Engineer: The target is D,D-heptose 1,7-bisphosphate phosphatase from Methylobacterium, and the binder is a 78-residue minibinder.

Target sequence: MTVRAEAGPPVAGPLVFLDRDGTLIVERHYLGDPAGVTLEDGVAEGLHHLRGARARIAVVTNQSGIARGYFTPAAVAAVHAEVDRQLAREGLHLDGWYLCPHGPQDGCRCRKPAPGLVEAACRDLACDPAGCFVIGDKSSDVDLATRVGGTGILVSRAPEAARSGSLAVPSFRDAARTVTRLWRERQRASDDVGRVCA

Starting binder: SDEEHKKIVKETLEEILSQFKSGKINLIQLDKLFDSLADIVLSNLSEEVQEYFKKELKKVEAEAKKHQKFKEKYFGIN

What is the site like?

Analyst: It is largely polar, and includes the target's Tyr30, Tyr70, Arg68, Arg111, Pro104 and Gln105. The binder faces it with its second and third helices. All structures and binding effects here come from prediction, not laboratory measurement.

Engineer: The first step is L27F in the binder's second helix. What happens?

Analyst: It underperforms badly in silico. Leu27 only grazes the target's Tyr70, yet with phenylalanine the binder has no reliable placement. So marginal a contact doesn't explain the loss.

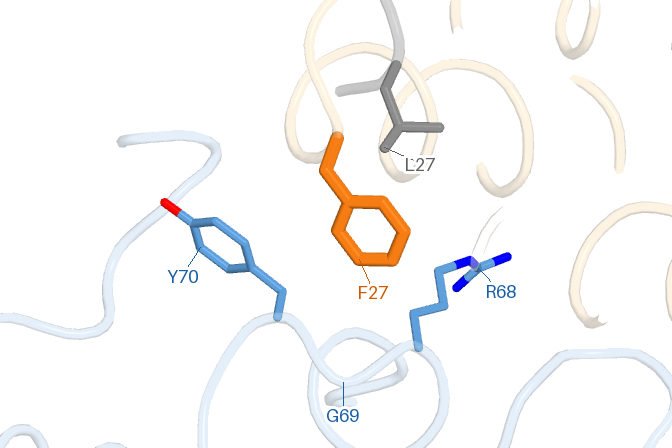
L27F near the target's Arg68, Gly69 and Tyr70, with the old side chain gray, the new one orange and target residues blue. These views use one predicted model apiece and draw its polar contacts as dashes; a bond that most other predictions lack is treated as absent in the text.

Engineer: And L27Y with K32N?

Analyst: The predicted effect is strongly negative, and the pose becomes uncertain. Besides changing Leu27, this replaces Lys32, which hydrogen-bonds to the target's His29 and, through the backbone, to Tyr30. Neither mutation can be singled out.

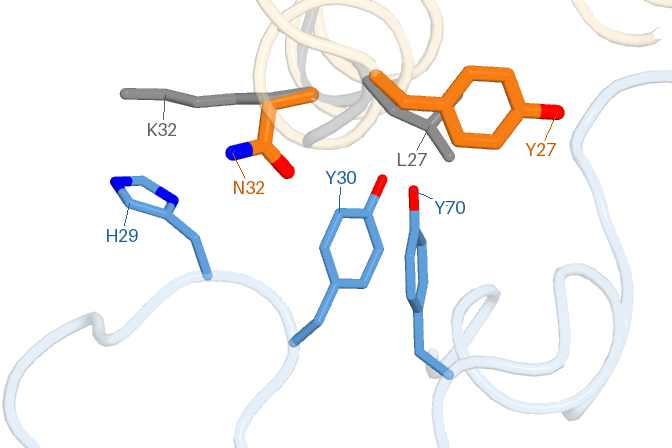
L27Y and K32N overlaid on the earlier pose, near the target's His29, Tyr30 and Tyr70.

Engineer: What about I40Y with E61Q?

Analyst: That is expected to be a much weaker binder, with no dependable pose. Ile40 scarcely reaches the target's Ser139, while third-helix Glu61 forms a salt bridge with Arg68 and a hydrogen bond with Gln105. Added bulk and lost charge arrive together, so the cause stays open.

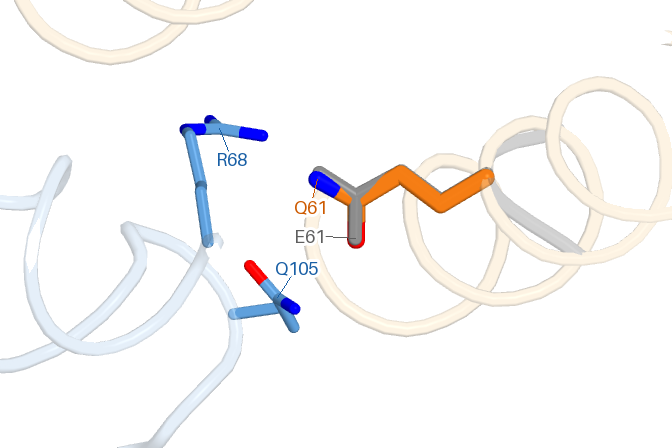
E61Q overlaid on the earlier pose, near the target's Arg68 and Gln105.

Engineer: How does D39E do?

Analyst: The modelled interaction gets far weaker. Asp39 forms a salt bridge with the target's Arg111, but glutamate yields no convincing complex. The charge is unchanged, so the extra methylene probably puts the carboxylate in the wrong place.

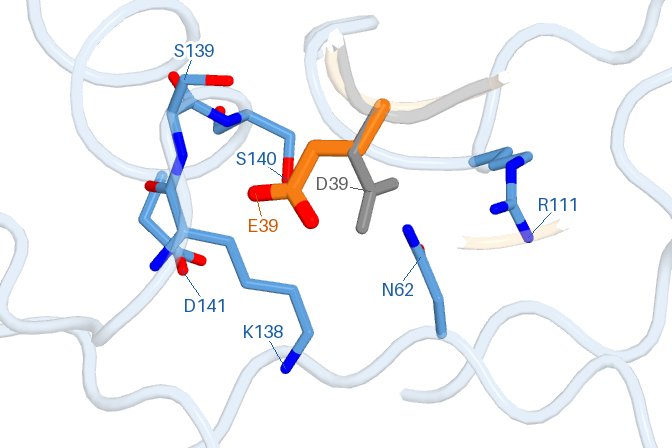
D39E overlaid on the earlier pose, near the target's Arg111, Lys138 and Ser140.

Engineer: What does K54R do in the third helix?

Analyst: It outperforms the start in silico and becomes the baseline. Lys54 rests against the target's Gln105, and arginine keeps that contact while reaching Gly107. Its broad guanidinium group may cover this loop better.

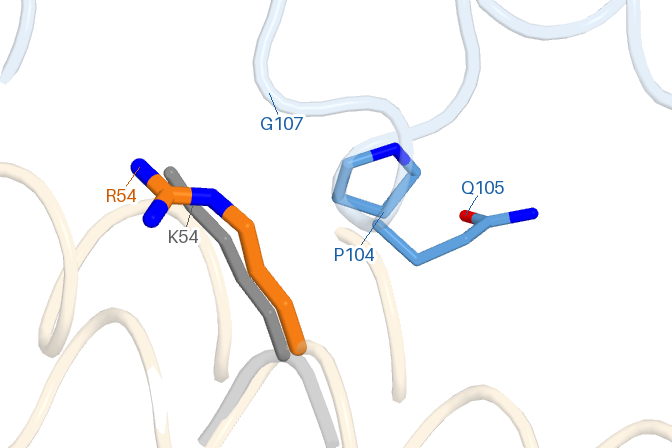
K54R beside the target's Pro104, Gln105 and Gly107.

Engineer: And L57G on that baseline?

Analyst: It is computed to be unfavorable, so Leu57 stays. Leucine lies against the target's Pro104 and Gln105, whereas glycine makes no lasting contact. The binder's Phe34 and Phe53 pick up contacts with that loop, apparently without compensating. Glycine may also loosen the helix.

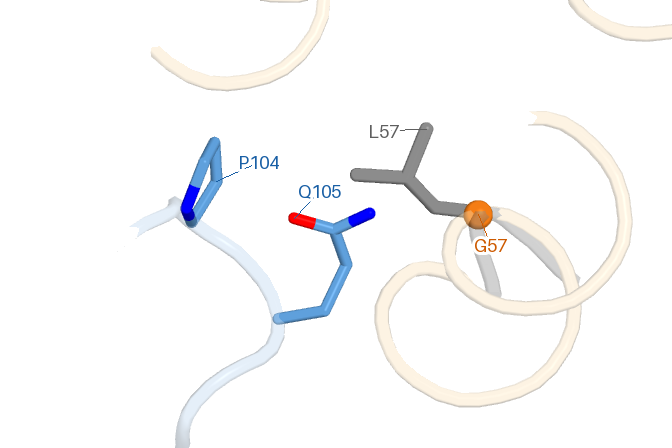
L57G beside the target's Pro104 and Gln105.

Engineer: What about D35F with L57I?

Analyst: The pair falls far below the baseline in silico, with no trustworthy pose. Asp35 hydrogen-bonds to the target's Tyr30 and Ser64 and forms salt bridges with Arg68 and Arg111. Phenylalanine's ring can make none of those bonds, making it the likelier cause, though isoleucine might also disturb the packing on Pro104.

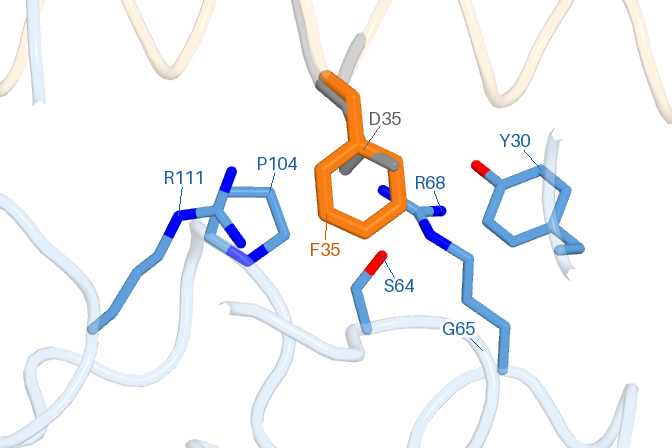
D35F overlaid on the earlier pose, near the target's Tyr30, Ser64, Arg68 and Arg111.

Engineer: How do K32A and L42N fare together?

Analyst: The modelled interaction gets stronger, and both join the baseline. Ala32 gives up lysine's packing on the target's His29 and Tyr30 but keeps the backbone hydrogen bond to Tyr30. Asn42 retains its backbone bond to Arg147 and adds contact with Pro113, while the binder's Asp39 now touches Ser140. The new contacts may help, but the credit can't be divided.

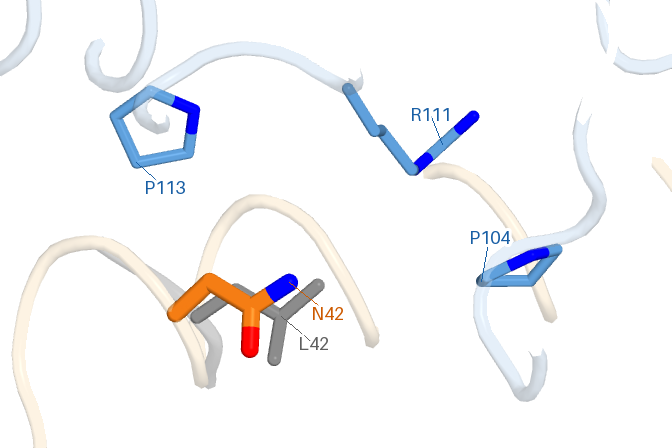
L42N near the target's Pro104, Arg111 and Pro113.

Engineer: What does I28K do?

Analyst: The predicted effect is neutral, and the baseline stands. Lysine lies against the target's Tyr30 and Tyr70 as isoleucine does, its hydrocarbon stem presumably offering the rings a similar surface.

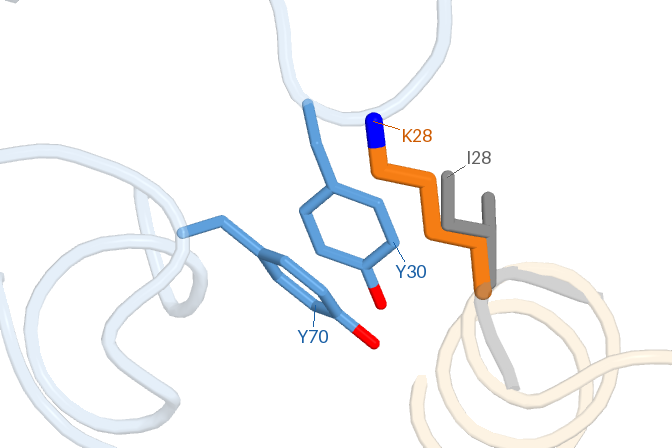
I28K beside the target's Tyr30 and Tyr70.

Engineer: And I28K combined with E61M?

Analyst: This is expected to be a stronger binder, and both are carried forward. Lys28 still meets the two tyrosines. Met61 trades glutamate's bonds with the target's Arg68 and Gln105 for packing on Gln105, and the binder's Ser43 loses contact with Ser139. Since I28K alone is neutral, methionine probably supplies the gain, and that salt bridge appears dispensable.

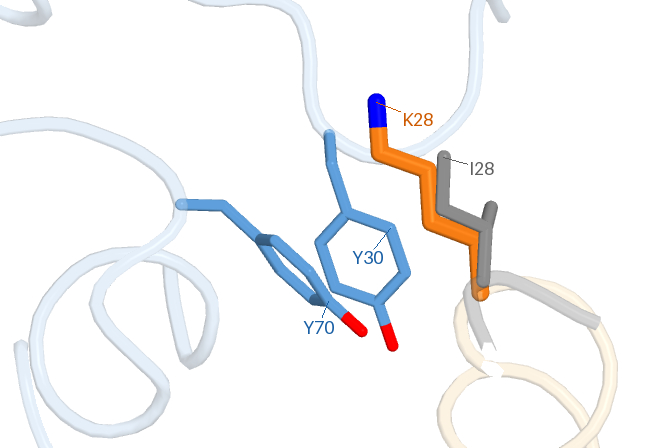
I28K beside the target's Tyr30 and Tyr70, in the variant that also carries E61M.

Engineer: What about E14K in the first helix?

Analyst: It performs about the same in silico and isn't kept. Neither side chain has a persistent target contact, which fits the indifference to charge. The binder's Ser43 touches the target's Ser139 again, without evident benefit.

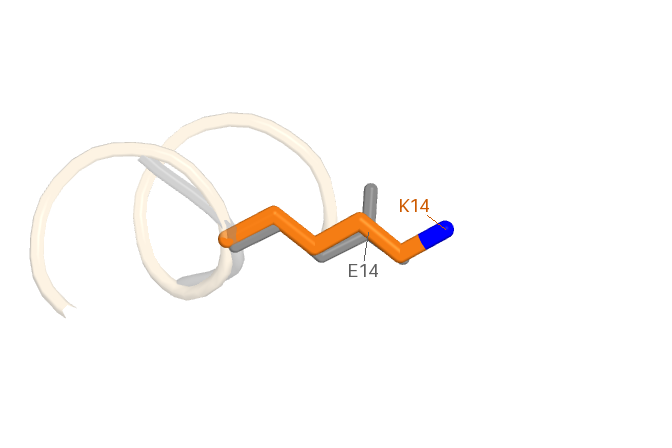
E14K, with no target residue close enough to be drawn.

Engineer: How about D31E with D35F?

Analyst: They are computed to be highly unfavorable, leaving no clear binding pose. Asp31 forms a salt bridge with the target's Arg68, a hydrogen bond with Tyr70 and a backbone bond with Tyr30. Lengthening it could upset that network, but Asp35's bonds are removed too. Both variants containing Phe35 fare badly, so glutamate's own effect is unknown.

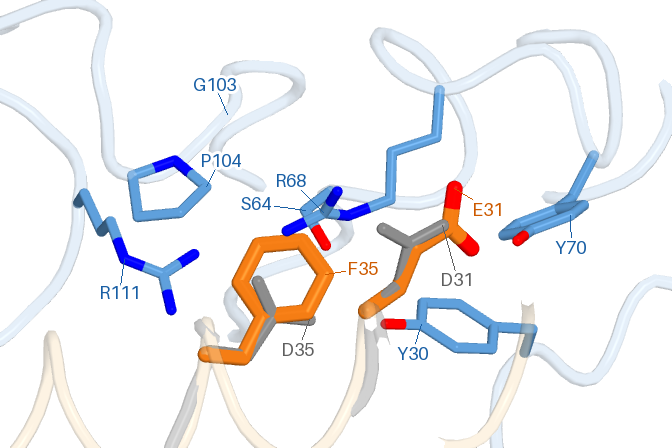
D31E and D35F overlaid on the earlier pose, near the target's Tyr30, Arg68, Tyr70 and Arg111.

Engineer: What comes of N42D with S43A?

Analyst: The predicted effect is positive, giving a new baseline. Asp42 keeps asparagine's contact with the target's Pro113 and backbone bond to Arg147. Ser43 touches only Asp143, whereas alanine also nestles against Ser139 and Ser140. The binder's Asn44 gains a hydrogen bond to Ser139, though Asp39 loses contact with Ser140. A closer fit or an acid near Arg147 could help, but neither is isolated.

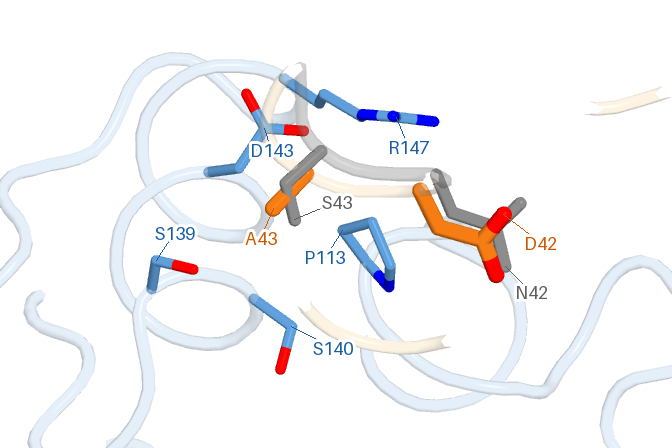
N42D and S43A near the target's Pro113, Ser139, Ser140, Asp143 and Arg147.

Engineer: And D31A with N44I?

Analyst: The modelled interaction weakens sharply, and no pose is credible. Alanine cannot make Asp31's side-chain bonds to the target's Arg68 and Tyr70, nor isoleucine Asn44's bond to Ser139. Asp31 is the stronger suspect, since earlier baselines manage without the Asn44 bond.

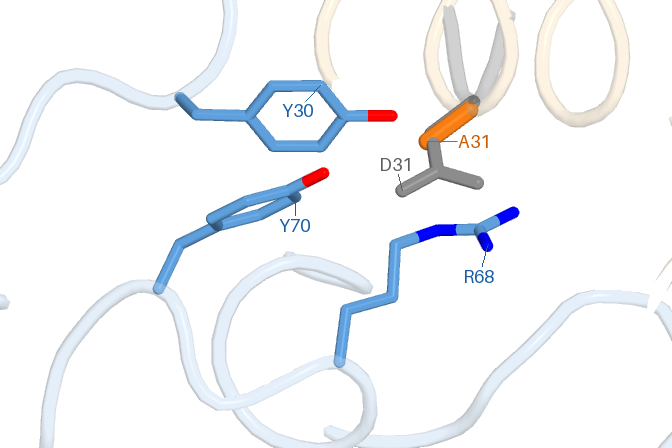
D31A overlaid on the earlier pose, near the target's Tyr30, Arg68 and Tyr70.

Engineer: What about L27F with A32L?

Analyst: Predicted binding is essentially unchanged, so the baseline stays. Phe27 grazes the target's Tyr70 just as leucine does. Leu32 keeps the backbone bond and adds packing on His29 and Tyr30, while the binder's Asn44 loses its bond to Ser139. L27F is tolerated here, unlike in the starting design, so its effect seems to depend on the rest of the sequence.

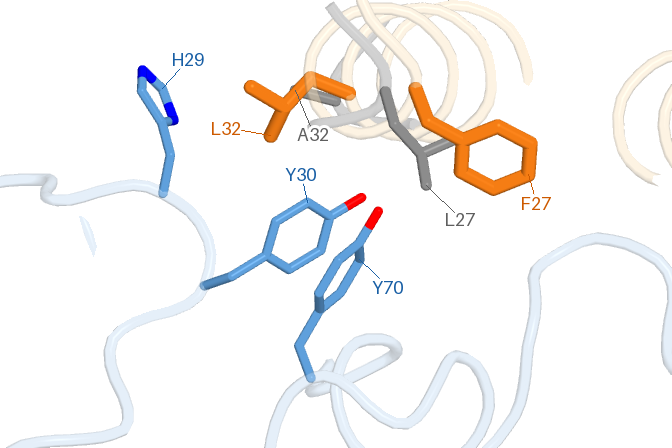
L27F and A32L near the target's His29, Tyr30 and Tyr70.

Engineer: Which design comes out best?

Analyst: The one carrying I28K, K32A, L42D, S43A, K54R and E61M. It is expected to be a much stronger binder than the start, and its modelled interface is confident.

Final binder: SDEEHKKIVKETLEEILSQFKSGKINLKQLDALFDSLADIVDANLSEEVQEYFRKELKKVMAEAKKHQKFKEKYFGIN

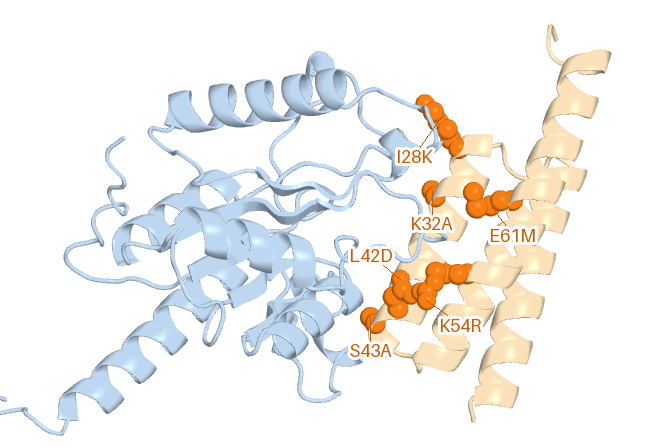
The final complex, with the target pale blue, the binder pale orange and side chains that differ from the start as orange spheres.

Engineer: So what does this target want from a binder?

Analyst: The predictions favor aspartates at binder positions 31, 35 and 39, facing the target's Arg68, Arg111 and neighboring hydroxyl groups. Position 39 has the most direct evidence, since the other two change only in paired mutations.

On the third helix, they favor Arg54, Leu57 and Met61 covering the target's loop around Gln105. Toward the end of the second, they favor Asp42 with a small Ala43, against the target's Pro113 and Ser139 region. Position 28 accepts isoleucine or lysine against the tyrosines, and position 32 keeps its backbone bond with lysine, alanine or leucine.

They argue against lengthening Asp39, swapping Asp31 or Asp35 for nonpolar residues, and putting glycine at 57. Aromatics at 27 are a risk, with no predicted benefit in any variant.